Researcher: The target is a YbjN domain-containing protein from an unclassified Sphingomonas, possibly just one domain of it. The site combines a stretch of helix with neighbouring strands and loops, and the binder is a 68-residue minibinder.

Target sequence: MKRFFAVAALVAAPLHAQAERPIGVETPSALHAALKDMGYAPEALDLSGAPSTVITSNDSRYWVVLGGCSDKKACKTLMIGSSFTDVMPPMEWVNKQNESFDLLKVWLNDKKQLAYSVQVPTSGITRPQLRALIDGLNNSSAQLGQDAIDAKLVK

Starting binder: SKLEEAKKDEDFQKKMRALVEAIRKERAAEEKGKKGKYAALIKLYAQVIAGKFGISLKQVDEVAEAML

Here is the predicted structure of the unmutated complex.
Amino acid sequence: MKRFFAVAALVAAPLHAQAERPIGVETPSALHAALKDMGYAPEALDLSGAPSTVITSNDSRYWVVLGGCSDKKACKTLMIGSSFTDVMPPMEWVNKQNESFDLLKVWLNDKKQLAYSVQVPTSGITRPQLRALIDGLNNSSAQLGQDAIDAKLVK
Amino acid sequence: SKLEEAKKDEDFQKKMRALVEAIRKERAAEEKGKKGKYAALIKLYAQVIAGKFGISLKQVDEVAEAML
Repeated sequence: MKRFFAVAALVAAPLHAQAERPIGVETPSALHAALKDMGYAPEALDLSGAPSTVITSNDSRYWVVLGGCSDKKACKTLMIGSSFTDVMPPMEWVNKQNESFDLLKVWLNDKKQLAYSVQVPTSGITRPQLRALIDGLNNSSAQLGQDAIDAKLVK
Repeated sequence: SKLEEAKKDEDFQKKMRALVEAIRKERAAEEKGKKGKYAALIKLYAQVIAGKFGISLKQVDEVAEAML
């Protein structure tokens, strides 16, 4: 009676076949296609400057920008970020937020609005990793927004 | 579902009560000709709740309406 061995063989085969492959996000069109396939509803890819698009996650809009590119391709960095248009905090508060977050960069944009982003290397990013990055950004954005509410920094 | 999980969470309930309070303040402000006084706060609370609990703004609005 060797029923367990047959089941174990079937499980092992699917595991190898499900190994996640890199998206190739260093290529802007590959990033854009992956975002579309993953349901983030990306706007048209903008190649007028640094390759970029805008996505929607949990009804929030995020800029997605590739950097360190050669000829609008072979990009080395991926940045995803946004801003709160109704929050204009003092710089001391912004510094404290940067001390609190592990991966989030926080600053004031040219309209003095609270802005934030994560930035990572493009190399080897898979669909699950990209989803985890965006989910983490959603969580960090929510915590940042709550901190602004608690500090009475909302107009 | 993520919404049903959120409804059991004490922090979700606390944040939803704060959102509902802001909405009630805005309704009272509107009656006094001060429409929009709490609009930014309502928007940010809703975004925070949606983001933290992984639900849509529509779902947040539906829960808030049920609490009003």

How do they meet?

Modeller: All structures and outcomes here are computed predictions of the interface, with nothing measured. The binder mainly uses its third helix. Its Ala40 rests against target Asp86, Leu41 and Tyr45 against Ile149, Leu44 against Phe84, Ile149 and Val154, and Val48 against Ala142, Gly145 and Gln146. From other helices, binder Lys15 hydrogen-bonds to target Gln146, and the Leu57 backbone to Asp59. Each variant is compared with the parent, the best design so far.

Researcher: What does Leu44Phe do in the binder?

Modeller: It is predicted to bind more weakly. Leucine nestles among target Phe84, Ile149 and Val154, whereas with phenylalanine the binder has no reliable placement. A rigid ring may be the wrong shape for this hydrophobic patch.

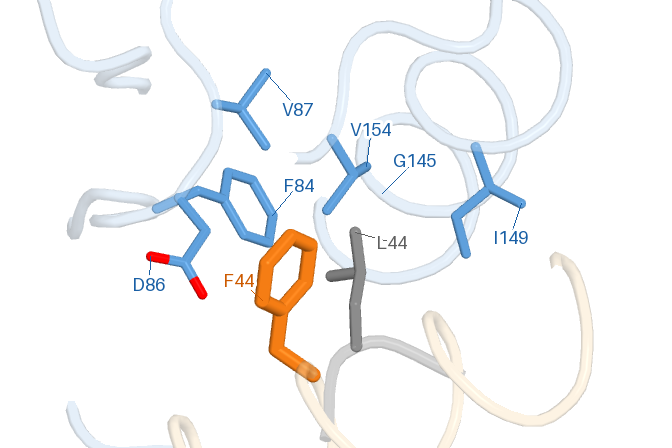
Leu44Phe near target Phe84, Ile149 and Val154, with the old side chain in gray, the new one in orange and target residues in blue. The close-ups each come from a single predicted structure, whose polar contacts are dashed; the text goes by what most predictions agree on, which may be fewer bonds.

Researcher: And Ala40Met, along the same helix?

Modeller: Predicted affinity falls. Alanine lies against Asp86 in a target loop, and methionine leaves the docking uncertain. There may be little room for a longer side chain.

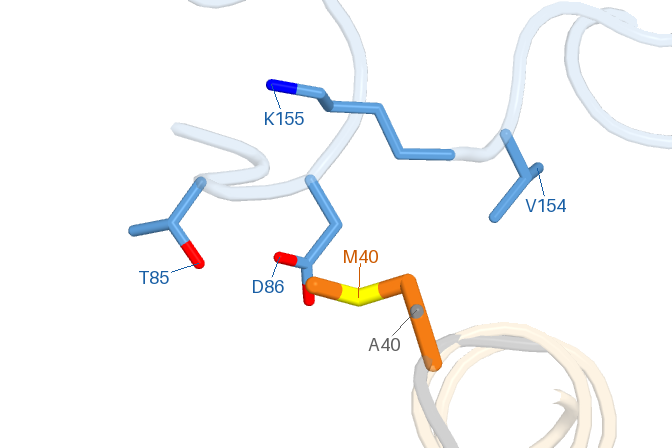
Ala40Met, laid onto the parent's pose, near target Thr85, Asp86, Val154 and Lys155.

Researcher: What about Gln47Trp?

Modeller: It ranks worse. Glutamine, in the third helix, only brushes target Phe84. Tryptophan could in principle stack with that ring, but no dependable complex emerges, so the cause is unclear.

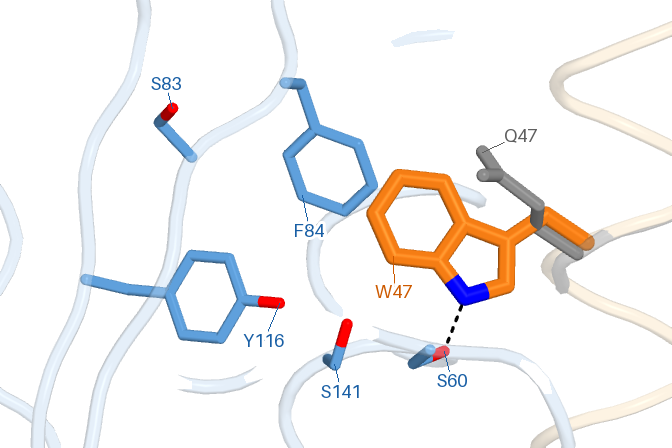
Gln47Trp with target Ser60, Phe84, Tyr116 and Ser141.

Researcher: How does Ala50Thr fare?

Modeller: Predicted binding is much stronger, and this becomes the parent. Alanine, late in the third helix, hardly reaches target Asn58. Threonine hydrogen-bonds to that residue through its own backbone and also bonds to the Asn58 backbone. Its hydroxyl plausibly helps fasten the helix to this polar loop.

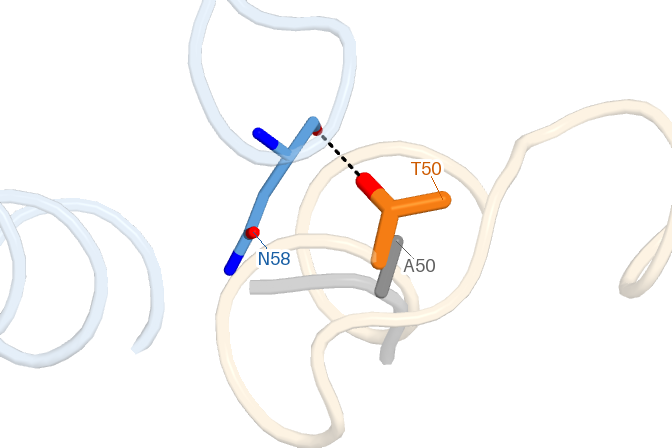
Ala50Thr beside target Asn58.

Researcher: With Thr50 in place, what does Gly54Gln do?

Modeller: The modelled interaction gets weaker. This glycine, in the loop after the third helix, just grazes target Asn58. Glutamine gains a hydrogen bond to Asn58, but the Thr50 backbone loses its own. The loop may rely on glycine's small size or flexibility.

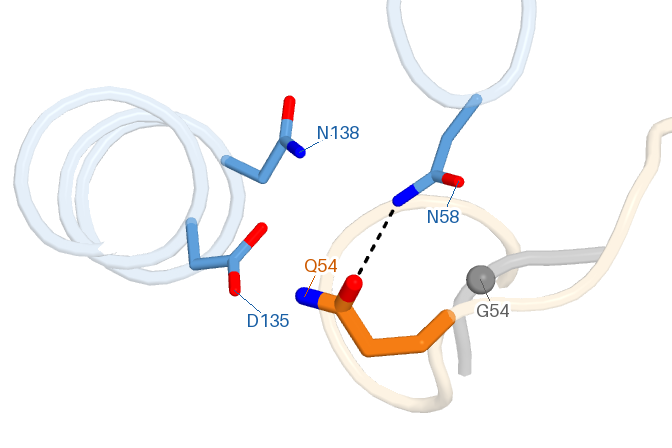
Gly54Gln near target Asn58, Asp135 and Asn138.

Researcher: What happens with Leu41Met?

Modeller: Predicted affinity drops. Methionine keeps leucine's contact with target Ile149 and reaches Val154 too, so the contacts don't explain the result.

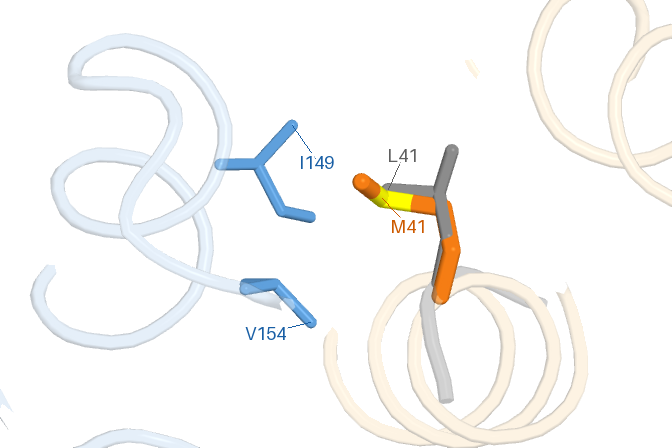
Leu41Met with target Ile149 and Val154.

Researcher: And Gln47Val?

Modeller: It is predicted to bind much more weakly. Where glutamine skims target Phe84, valine leaves the binder without a trustworthy position. Valine is less suited to helices and lacks a polar tip, and either could matter.

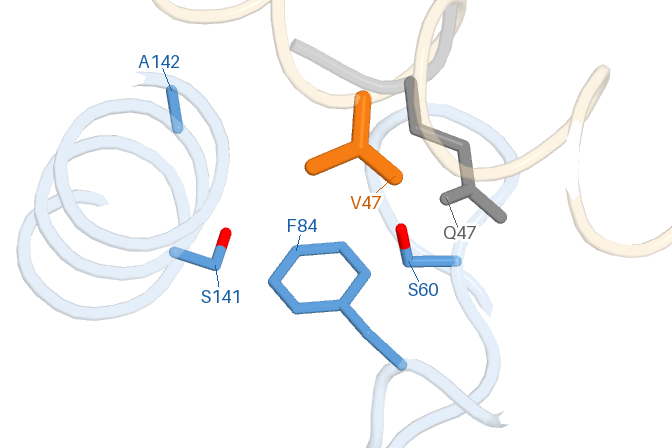
Gln47Val near target Ser60, Phe84, Ser141 and Ala142.

Researcher: What about Gln47Met at the same spot?

Modeller: That ranks far worse. Methionine makes fuller contact with target Phe84, but binder Thr50 loses its hydrogen bond to the Asn58 backbone. Tryptophan, valine and methionine are all more hydrophobic than glutamine, which suggests its amide suits this spot.

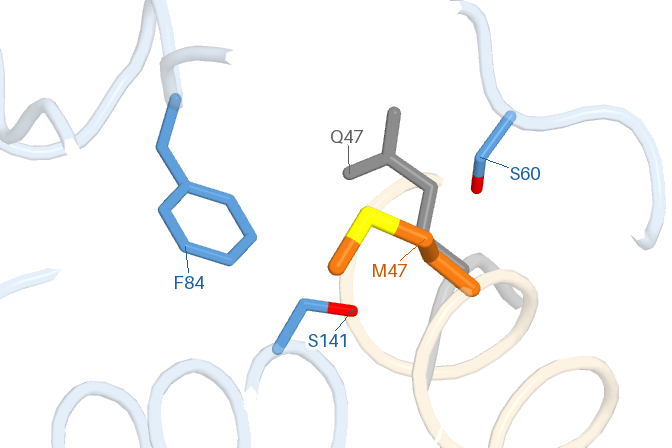
Gln47Met with target Ser60, Phe84 and Ser141.

Researcher: How does Ala40Glu compare?

Modeller: Predicted binding is far weaker. Alanine's contact with target Asp86 gives way to an uncertain docking. Size could explain both this and the methionine result, and here repulsion between the acidic side chains may add to it.

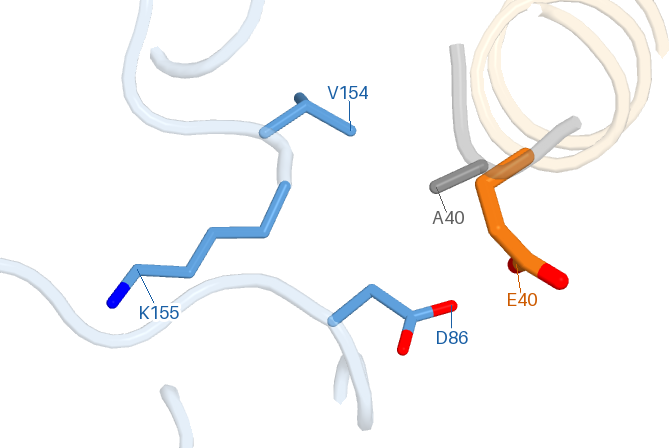
Ala40Glu near target Asp86, Val154 and Lys155.

Researcher: What does Gly54Leu do to the loop?

Modeller: Predicted affinity falls. Like glycine, leucine only grazes target Asn58, though it also brushes Asp135 and Asn138. Binder Val48 gains contact with Ala142, which it lacks in this parent, but the Thr50 backbone bond to Asn58 disappears, as with glutamine.

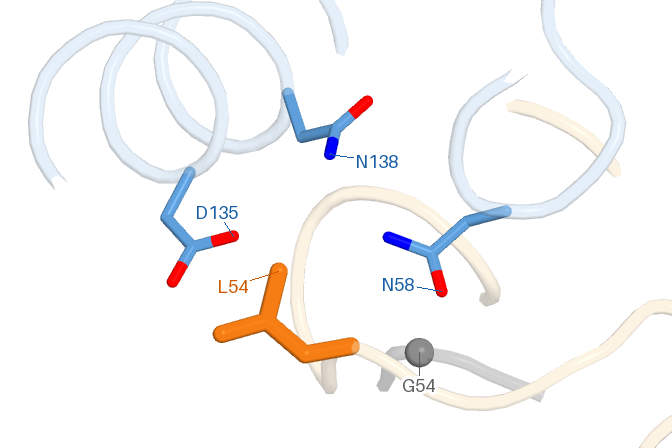
Gly54Leu near target Asn58, Asp135 and Asn138.

Researcher: And Gly54Ile?

Modeller: The modelled interaction gets much weaker. Glycine's light touch on target Asn58 is replaced by no convincing arrangement at all. Polar and hydrophobic replacements both lose, so the loop probably needs glycine's freedom or compactness, and isoleucine's branch near the backbone would be especially restrictive.

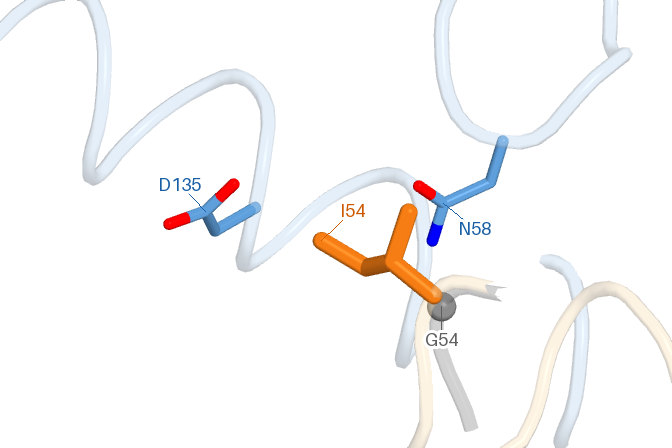
Gly54Ile, laid onto the parent's pose, near target Asn58 and Asp135.

Researcher: What about Leu44Ile?

Modeller: Predicted binding is about the same, so the parent keeps leucine. Isoleucine retains target Phe84, Ile149 and Val154 and adds Gly145. The patch seems to accept either aliphatic side chain of this size.

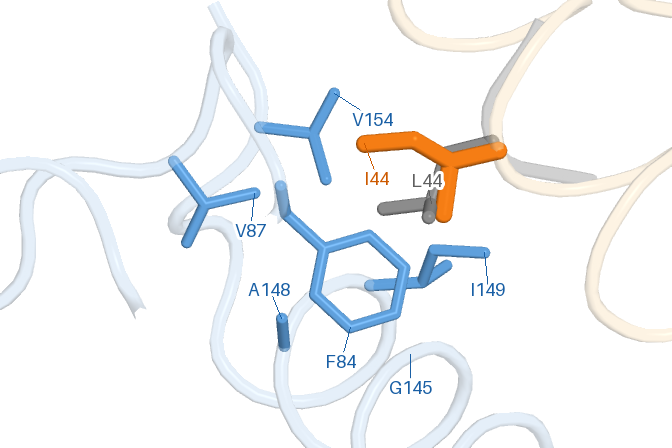
Leu44Ile among target Phe84, Gly145, Ile149 and Val154.

Researcher: How does Tyr45Arg turn out?

Modeller: It is predicted to bind much more tightly and is carried forward. Arginine lies against target Ile149 just as tyrosine does, presumably through its hydrocarbon stem. Binder Leu44 gains contact with Gly145, and Val48 with Ala142. A flexible side chain may let the helices settle together, though these small shifts don't fully explain so large a gain.

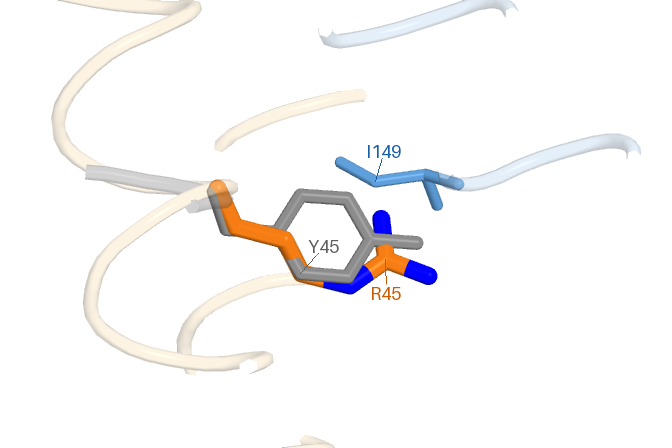
Tyr45Arg beside target Ile149.

Researcher: On that parent, what does Gly51Gln do?

Modeller: Predicted affinity rises, making this the new parent. Glycine, in the third helix, offers only a backbone hydrogen bond to target Asn58. Glutamine keeps it, fits against Ser60, Ser141 and Ala142, and hydrogen-bonds to both serines and the Ala142 backbone. Binder Gln47 also settles against Phe84. Leu44 loses Gly145 and Thr50 loses its own backbone bond to Asn58, but filling this polar space apparently outweighs both.

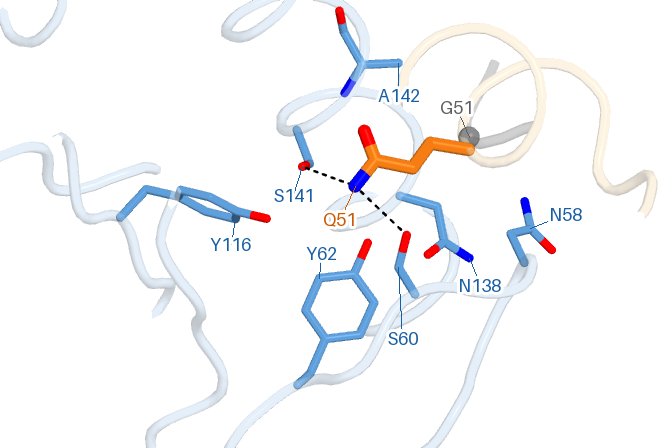
Gly51Gln with target Asn58, Ser60, Ser141 and Ala142.

Researcher: And Leu44Arg?

Modeller: It ranks far worse. Leucine sits among target Phe84, Ile149 and Val154, while arginine gives no credible binding arrangement. Burying a long, charged side chain in that hydrophobic patch is probably costly.

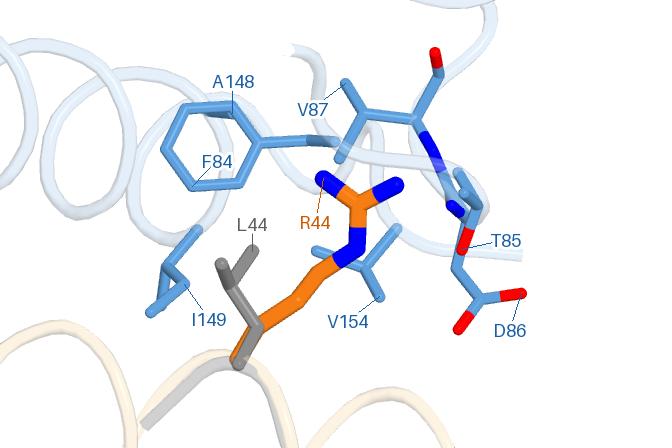
Leu44Arg, laid onto the parent's pose, near target Phe84, Ile149 and Val154.

Researcher: What about Leu57Phe, in the fourth helix?

Modeller: Predicted affinity is essentially unchanged, and leucine stays. In this parent, Leu57 meets target Asp59 only through a backbone hydrogen bond. Phenylalanine keeps that bond and leans on Asp59 as well, with no evident benefit.

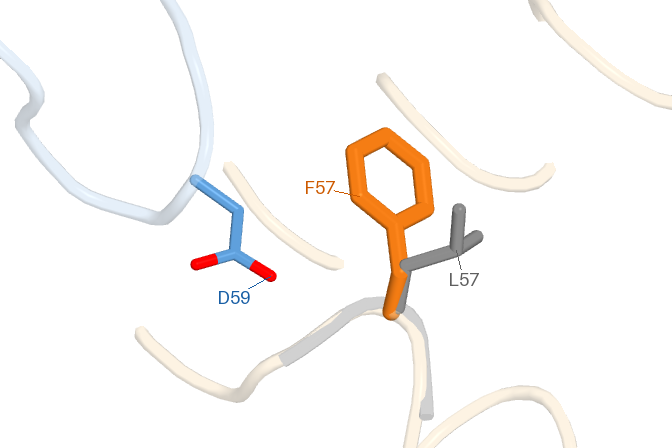
Leu57Phe beside target Asp59.

Researcher: What happens with Val48Phe?

Modeller: Predicted binding is much weaker. Valine fits against Ala142, Gly145 and Gln146 on the target helix, and with phenylalanine the docking becomes unreliable. Small residues such as alanine and glycine let helices approach closely, so a ring probably wedges them apart.

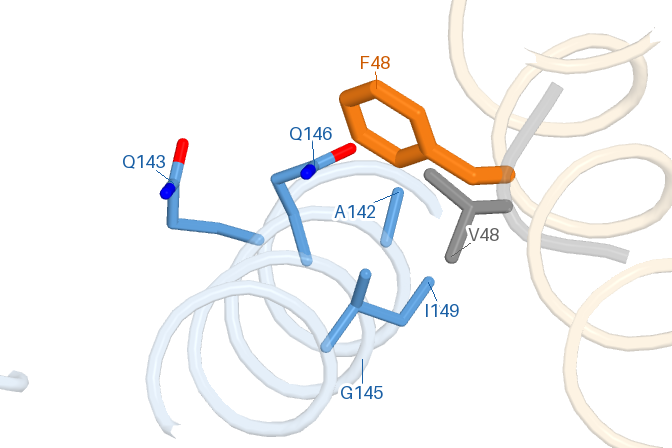
Val48Phe near target Ala142, Gly145 and Gln146.

Researcher: And Lys43Tyr?

Modeller: The modelled interaction gets far weaker. Lysine, in the third helix, lightly touches target Thr85 and Asp86, while tyrosine makes no consistent contact. Losing a positive charge near Asp86 may matter, but such faint contacts leave the explanation open.

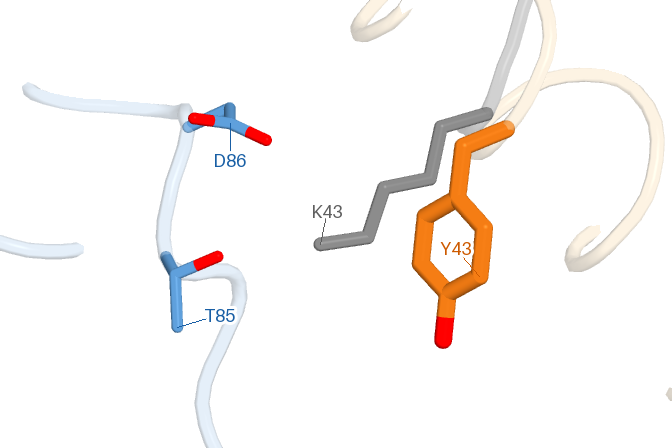
Lys43Tyr near target Thr85 and Asp86.

Researcher: How does Gln51Arg compare?

Modeller: It ranks about level, so glutamine stays. Arginine keeps the hydrogen bonds to target Asn58, Ser60 and Ser141, adds one to Tyr116, and reaches Tyr62, Phe84 and Asn138. It gives up Ala142, however, and binder Gln47 loses Phe84 while Leu44 regains Gly145. Either long polar side chain seems to serve.

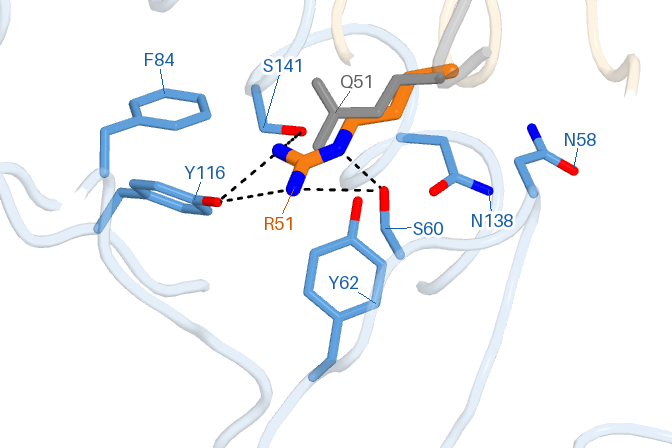
Gln51Arg with target Asn58, Ser60, Tyr62, Phe84, Tyr116, Asn138 and Ser141.

Researcher: Which design is best overall?

Modeller: The one carrying Ala50Thr, Tyr45Arg and Gly51Gln. It is predicted to bind far more tightly than the start, with a confidently modelled interface.

Final binder: SKLEEAKKDEDFQKKMRALVEAIRKERAAEEKGKKGKYAALIKLRAQVITQKFGISLKQVDEVAEAML

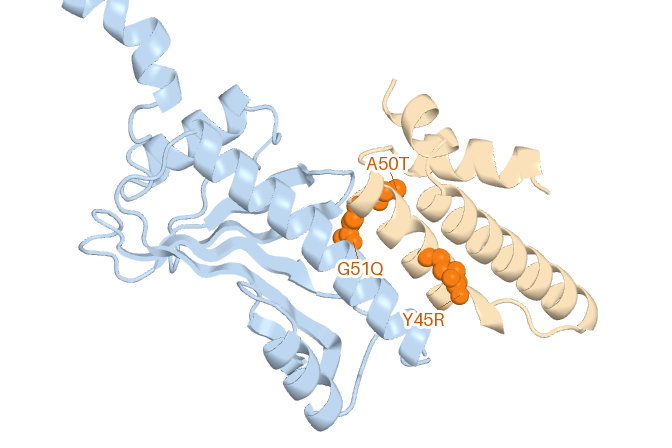
The final complex, with the target in pale blue, the binder in pale orange and side chains that differ from the start as orange spheres.

Researcher: So what does this target want from a binder?

Modeller: The predictions favor a closely fitted helix with a hydrophobic middle and a polar end. In the middle, binder position 44 suits leucine or isoleucine against target Phe84, Ile149 and Val154, and position 48 a compact valine against the target helix. Beside target Ile149, leucine is preferred to methionine at 41, and arginine to tyrosine at 45.

At the polar end, they favor threonine at binder position 50, bonding to the target's Asn58 backbone, and glutamine or arginine at 51, reaching target Ser60 and Ser141. Binder Lys15 and the Leu57 backbone keep their hydrogen bonds to target Gln146 and Asp59.

They also favor retaining binder Ala40, Lys43, Gln47 and Gly54, although the last three start with only faint contacts. The swaps to avoid are longer or acidic side chains at 40, tyrosine at 43, rings at 44 or 48, arginine at 44, hydrophobic residues at 47 and bulk at 54. Extra contact alone does not reliably raise predicted affinity; the clearest gains in contact that also improve the ranking pair polar side chains with the target's polar groups.